# A minibinder interface on a Lewinellaceae putative amidophosphoribosyltransferase

The starting design was a 70-residue, four-helix minibinder set against a putative amidophosphoribosyltransferase from Lewinellaceae, possibly one domain of that protein. All structures and binding effects described here came from computational prediction rather than experiment.

Target sequence: MEVKIACPKCDWEPDGHKHWICDNCSTVFDTFETTGICPSCKKQFKDTECISCTKLSPHLDWYRNLDDWLMEQLAKIRERILADTE

Starting design: SKEEFKRYGLRFFLRALKSAPDKDRDEIMSVFESFEREINAGPDEDAMRIFREKMKDLRFFLPKFYAVLQ

Co-folded model of the target and the binder:
């Protein structure tokens, strides 16, 4: 399954463009490419502003199916680890 | 591939930051920075080992997810 990324309040879906500006170093970046981390100064942002509804929401809340996706990936990685130790 | 494990790492570190008390944020970010540095410096075949080591470092913040690797 895939992680769906959408504003938790208005369901706006990020379009792959750089809409977010780091308040520490002014870098413009796509926060969903970097999971809330400025690619220049590495500041981690807990919240992300939606450009559609202008509301601020916890960055993690934008990721739907994330826990299921993480569990699925870990199961696949565990299989690869076990195969390598044989 | 490095890119595959870097994507996993970003999402796991984000998840760990949500689970952790504020006092532990610097530790989680330090683990993430070392993860990126080590993955970028090494060949693709080291990426899974490095990821596994960093998941172990975060096990108390991600117990449900770490248990799957057991």
């Amino acid at each position: 399954m895939e992680v769906k990324i959408a504003c938790p309040k208005c369901d706006w879906e990020p379009d792959g463009h750089k809409h977010w500006i780091c308040d520490n170093c002014s870098t413009v970046f796509d926060t969903f490419e970097t999971t809330g981390i400025c690619p220049s100064c590495k500041k981690q942002f807990k919240d992300t502003e939606c450009i559609s509804c202008t509301k601020l929401s916890p960055h993690l809340d934008w990721y739907r199916n994330l826990d299921d996706w993480l569990m699925e990936q870990l199961a696949k990685i565990r299989e690869r680890i076990l195969a390598d130790t044989e | 591939s490095k890119e595959e494990f870097k994507r996993y790492g970003l999402r796991f570190f984000l998840r760990a930051l949500k689970s952790a008390p504020d006092k532990d944020r610097d530790e989680i970010m330090s683990v993430f920075e070392s993860f990126e540095r080590e993955i970028n410096a090494g060949p693709d075949e080291d990426a899974m080992r490095i990821f596994r080591e960093k998941m172990k470092d975060l096990r108390f913040f991600l117990p449900k997810f770490y248990a799957v690797l057991q």

Binder helix 1 ran across the site, with Phe5 on target Ile77 and Arg80, Phe12 on target Leu70 and Leu74, and Leu14 among target Thr35, His59, Leu60 and Tyr63. Helix 2 met the target's loops around Ile37 and Gln44. Helices 3 and 4 lay along the target's C-terminal helical stretch, where binder Phe51, Met55, Phe65, Val68 and Leu69 gathered around target Leu74.

Each design was made from, and compared with, the baseline, meaning the best design so far. All replacements were in the binder.

## Helices 1 and 4 on the target's nonpolar surface

The first design had aspartate in place of Glu4, tyrosine in place of Leu10 and glutamate in place of Leu69. I'd call it a heavy loser for predicted binding. Glu4 had paired with target Arg80, Leu10 had touched target Thr35, and Leu69 had covered target Leu74. The variant could not be placed reliably, so a penalty for charge beside that leucine was only one possible cause.

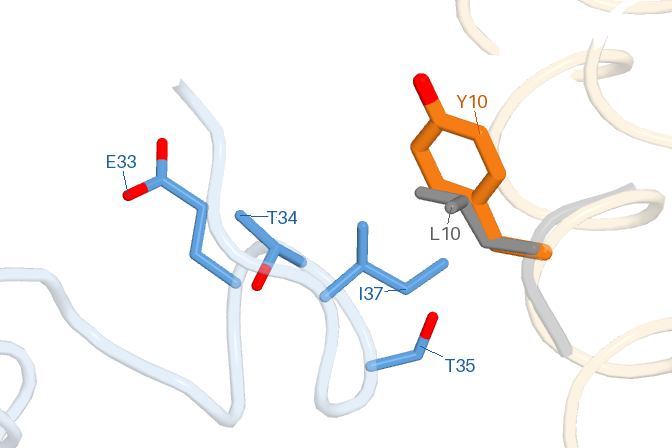
Tyrosine (orange) in place of Leu10 (gray), overlaid on the baseline pose near target Glu33, Thr35 and Ile37 (blue). Here and below, any dashes link polar atoms that lie close in one sampled model; the description keeps to bonds found in a majority of the models.

Leucine in place of Phe5, proline in place of Leu14 and asparagine in place of Asp22 together strongly disfavored modelled binding. No dependable pose emerged. Proline lacks the backbone hydrogen a helix needs and may have distorted helix 1, but the design also gave up the ring on target Ile77 and the charge paired with target Lys46.

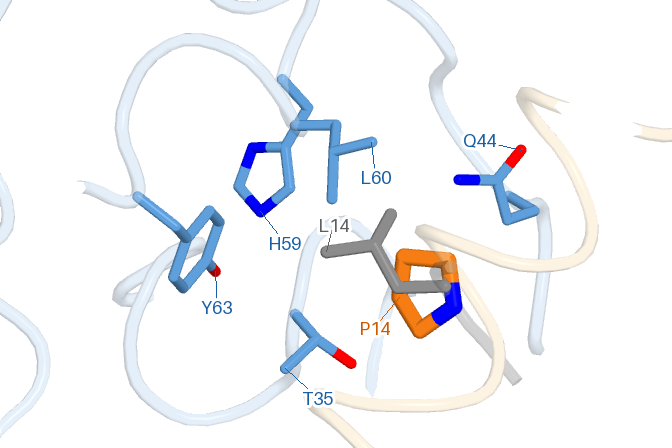
Proline in place of Leu14, overlaid on the baseline pose near target Thr35, His59, Leu60 and Tyr63.

Asparagine in place of Leu14, alone, was predicted to leave the binder far less able to bind. Its position on the target was again uncertain. Leucine had nestled against target Leu60 and Tyr63, and a polar amide of similar size probably paid for shedding water there without finding suitable partners.

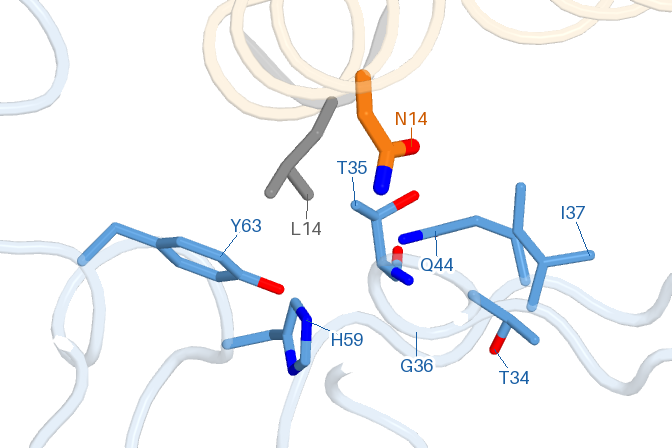
Asparagine in place of Leu14, overlaid on the baseline pose near target Thr35, His59 and Tyr63.

With tyrosine in place of Leu69, computed engagement of the target waned sharply. Leucine had rested on target Leu74, whereas the variant had no trustworthy placement. The rigid ring or its hydroxyl may have fitted poorly, but the contacts could not settle this.

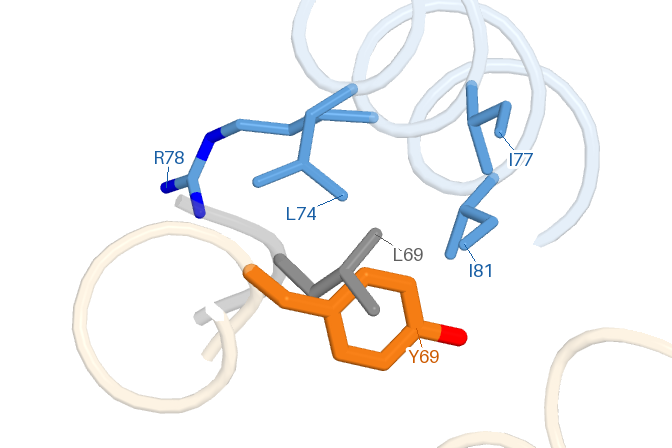
Tyrosine in place of Leu69, with target Leu74, Ile77, Arg78 and Ile81.

I'd call glutamate in place of Phe5, methionine in place of Phe12 and tyrosine in place of Val68 a losing combination for predicted binding, by a wide margin. The original residues had covered nonpolar side chains from target Leu70 to Ile77. Disturbing that strip at several points plausibly explained why no convincing complex formed.

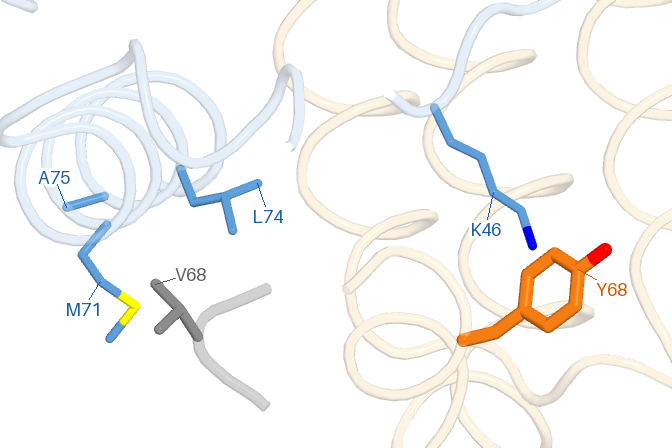
Tyrosine in place of Val68, overlaid on the baseline pose near target Met71, Leu74 and Ala75.

Tyrosine in place of Arg11, tyrosine in place of Asp22 and tryptophan in place of Leu69 had a roughly neutral influence on modelled binding. Tyr11 added target Thr35 and Tyr63 to its neighbours, and Trp69 reached beyond target Leu74 to Ile77 and Ile81. Lost salt bridges to target Lys46 and Lys42 may have offset that packing. Since tryptophan was accommodated here, bulk alone seemed unlikely to explain the earlier Tyr69 result. The starting design remained the baseline.

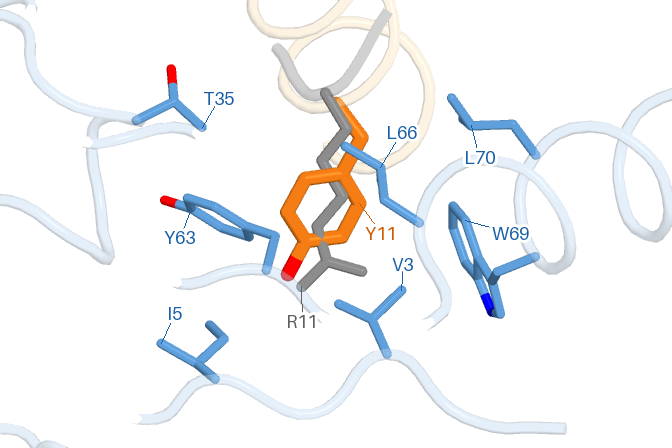
Tyrosine in place of Arg11, with target Val3, Thr35, Tyr63, Leu66 and Trp69.

## The edges of the interface

Histidine in place of Lys18 was expected to leave the binder far better able to bind. Lysine had leaned on target Leu60 and formed a salt bridge with target Asp61. Histidine kept the leucine contact, settled against target Gln44 and His59, and hydrogen-bonded to the backbone of target Thr35. A compact polar ring apparently suited this spot better than a flexible charged chain. This design became the baseline.

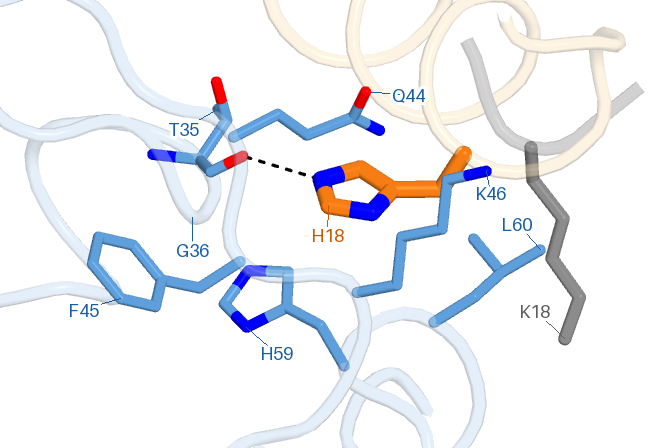
Histidine in place of Lys18, with the old binder overlaid on the new pose near target Thr35, Gln44, His59 and Leu60.

With valine in place of Phe12, alanine in place of Asp22 and glutamate in place of Val68, predicted engagement fell steeply. Val12 only grazed target Leu70, Ala22 could not pair with target Lys46, and Glu68 retained only target Met71. Positions 12 and 68 both withdrew from target Leu74, which suggested a weakened hydrophobic core.

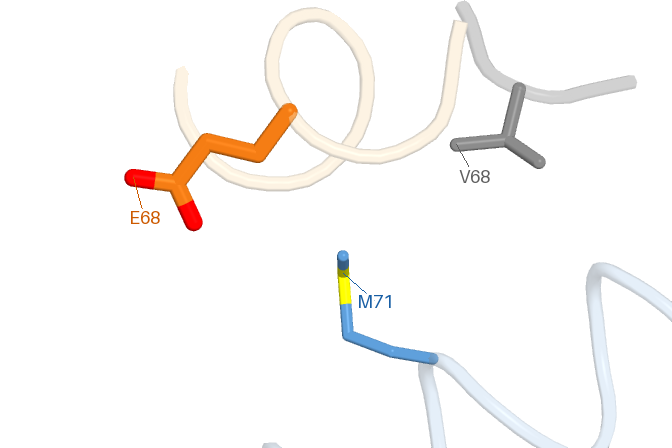
Glutamate in place of Val68 beside target Met71, with the old binder overlaid on the new pose.

I'd call methionine in place of Phe5, leucine in place of Met29 and alanine in place of Val68 a big loser for computed binding. Met5 held target Ile77 but lost Arg80, and Leu29 left target Ile37. Ala68 still met target Met71 and Leu74, without the backbone hydrogen bond to target Arg78. These scattered losses may have added up.

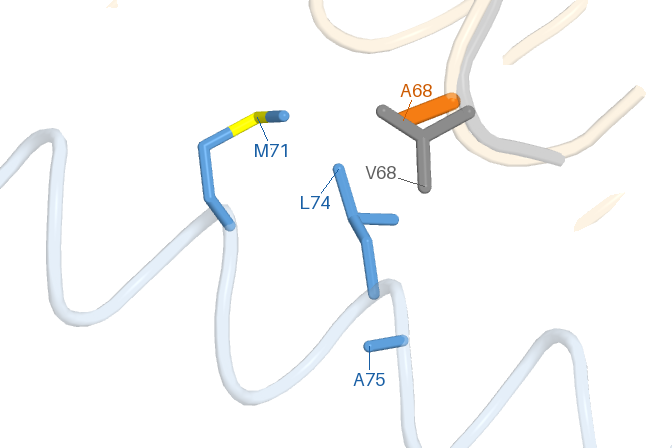
Alanine in place of Val68, with target Met71, Leu74 and Ala75.

Glutamine in place of Lys64 disfavored predicted binding. Lysine had formed a salt bridge with target Asp67, while the neutral glutamine merely brushed target Met71. With no other replacement involved, the missing charge pair was the likely cause.

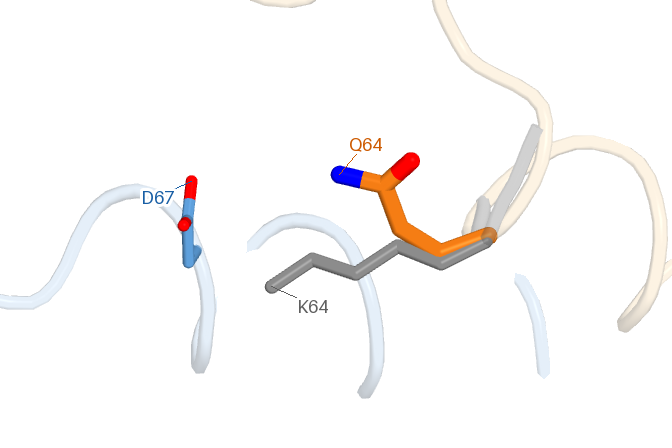
Glutamine in place of Lys64, with target Asp67.

Tryptophan in place of Phe5 was predicted to leave the binder about as able to bind as before. Either ring lay on target Ile77 and Arg80, so the extra bulk found no new partner. A salt bridge from binder Arg11 to target Glu2 disappeared without evident net cost. The baseline still carried only the His18 replacement.

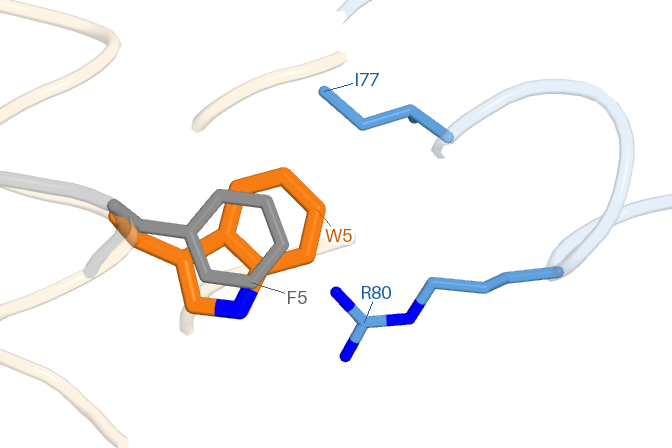
Tryptophan in place of Phe5, with target Ile77 and Arg80.

## The centre, from target Tyr63 to Leu70

With isoleucine in place of Tyr8, lysine in place of Leu10 and tyrosine in place of Arg11, modelled engagement intensified. Ile8 kept target Trp69 and Gln73 but let go of Ile77. Lys10 stayed on target Thr35 and added a hydrogen bond to the backbone of target Glu33. Tyr11 traded the salt bridge with target Glu2 for contact with target Tyr63, while still meeting Val3, Leu66 and Trp69. A ring plausibly suited that largely nonpolar patch, although no replacement could be credited separately. All three entered the baseline.

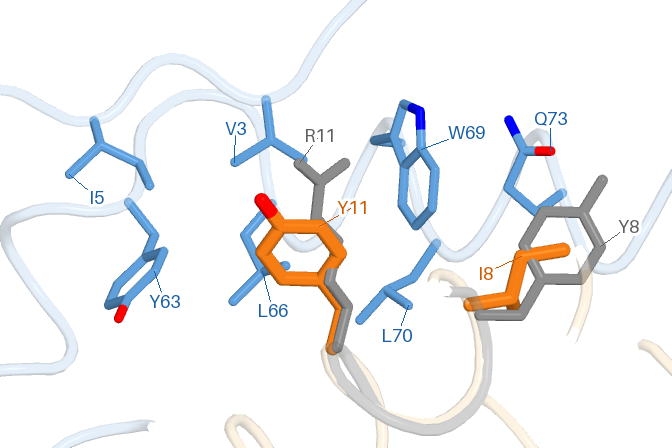
Tyrosine in place of Arg11 and isoleucine in place of Tyr8, with target Val3, Tyr63, Leu66, Trp69 and Gln73.

I'd call tyrosine in place of Arg15, isoleucine in place of Met29 and leucine in place of Phe65 a major loser for expected binding. Tyr15 preserved arginine's packing but offered target Asp67 a hydrogen bond instead of a salt bridge. Leu65 no longer reached that aspartate, binder Lys64 lost its bridge to it, and Ile29 lost target Lys42. Leaving the aspartate without its positive partners may have been costly.

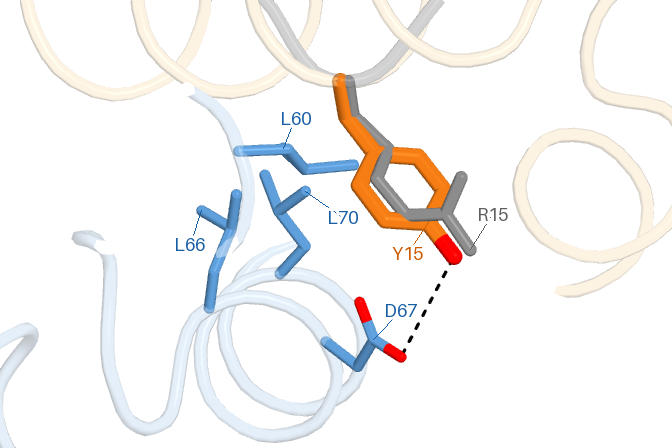
Tyrosine in place of Arg15, with target Leu60, Leu66, Asp67 and Leu70.

Tyrosine in place of Leu14, asparagine in place of Arg52 and tyrosine in place of Phe65 disfavored computed binding. Tyr14 spread further and hydrogen-bonded to the backbone of target Leu60, and Tyr65 bonded to target Asp67. However, Asn52 scarcely reached target Ile81, and binder Arg15 came off target Leu60 and Leu66. The new hydrogen bonds apparently did not repay the lost packing.

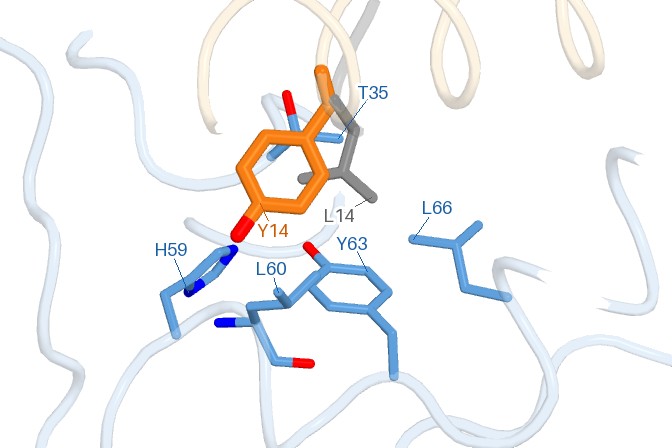
Tyrosine in place of Leu14, with target Thr35, His59, Leu60, Tyr63 and Leu66.

Glycine in place of Tyr11, methionine in place of Phe65 and tryptophan in place of Gln70 were predicted to leave the binder much less able to bind. Glycine vacated the patch around target Tyr63 and Trp69 and may also have loosened helix 1. Met65 lost target Met71, and Trp70 found no lasting partner where glutamine had skimmed target Arg78. Salt bridges from binder Arg7 and Lys64 also disappeared.

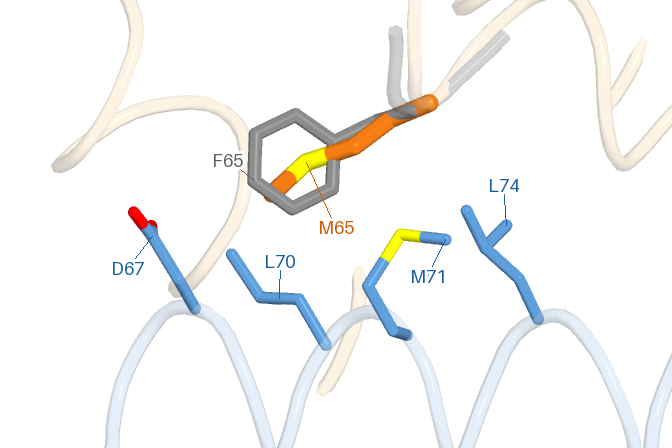
Methionine in place of Phe65, with target Asp67, Leu70, Met71 and Leu74.

## The helical face around target Leu74

With tyrosine in place of Phe5, leucine in place of Phe12 and leucine in place of Arg52, predicted engagement strengthened. Tyr5 stayed on target Ile77 and now hydrogen-bonded to target Arg80. Leu12 kept target Leu70 and Leu74, and Leu52 kept target Ile81. The new bond or the nonpolar partner for that isoleucine could have helped, but their effects were not separated. All three replacements were carried forward.

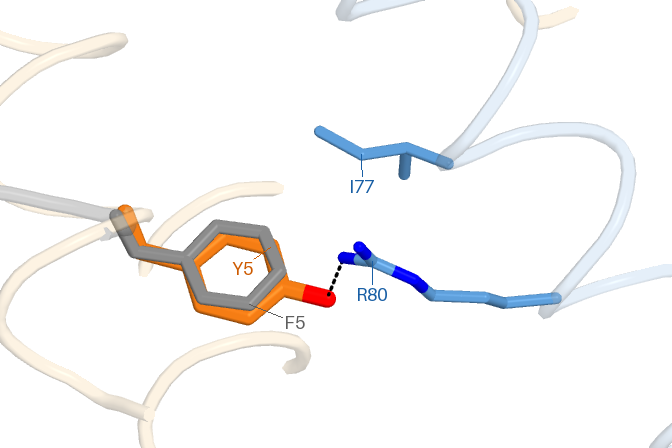
Tyrosine in place of Phe5, with target Ile77 and Arg80.

I'd call valine in place of Phe65 a loser for modelled binding. The ring had spanned target Asp67, Leu70, Met71 and Leu74, of which valine reached only Leu74. Binder Leu12 and Phe51 also lost touch with that leucine, suggesting that the ring supported the packing around it. The baseline stayed unchanged.

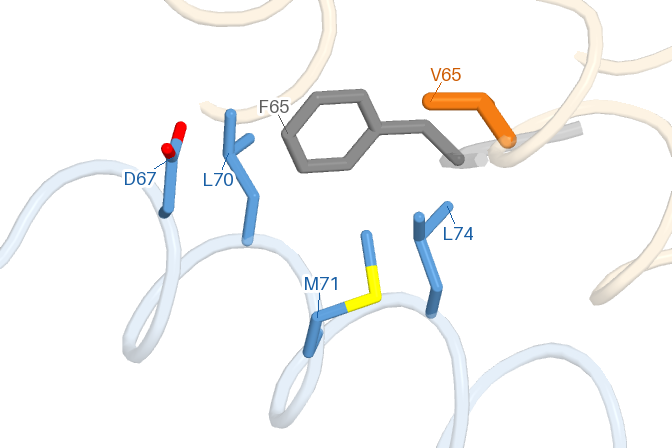
Valine in place of Phe65, with target Asp67, Leu70, Met71 and Leu74.

## The whole interface

The best design carried Tyr5, Ile8, Lys10, Tyr11, Leu12, His18 and Leu52. Its predicted binding was far better than the starting design's, and its interface was modelled with confidence.

Best design: SKEEYKRIGKYLFLRALHSAPDKDRDEIMSVFESFEREINAGPDEDAMRIFLEKMKDLRFFLPKFYAVLQ

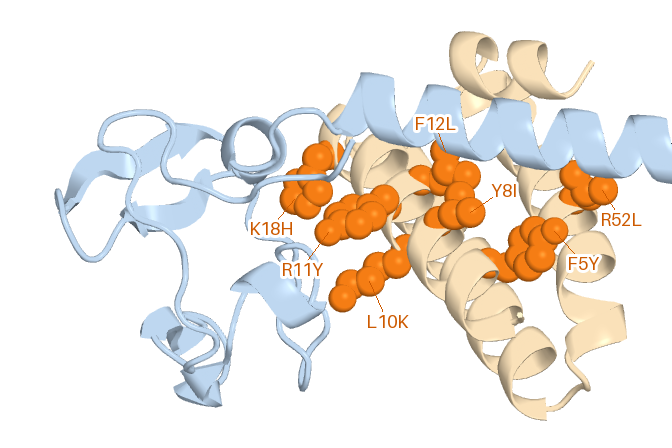
The final complex, with the target pale blue, the binder pale orange and side chains that differ from the start as orange spheres.

The predictions favored a hydrophobic centre with well-placed polar contacts around it. Single replacements gave the clearest evidence: histidine at binder position 18 against target Thr35 and His59, leucine at 14 beside target Tyr63, a positive charge at 64 facing target Asp67, and phenylalanine at 65 with leucine at 69 over target Leu74.

More tentatively, combined replacements favored an aromatic ring at binder positions 5 and 11, nonpolar side chains at 8, 12 and 52, lysine at 10, arginine at 15 and valine at 68. The predictions argued against asparagine or proline at 14, tyrosine at 69, acidic residues facing the target's nonpolar helical surface, shrinking binder Phe65, and removing the positive partners of target Asp67.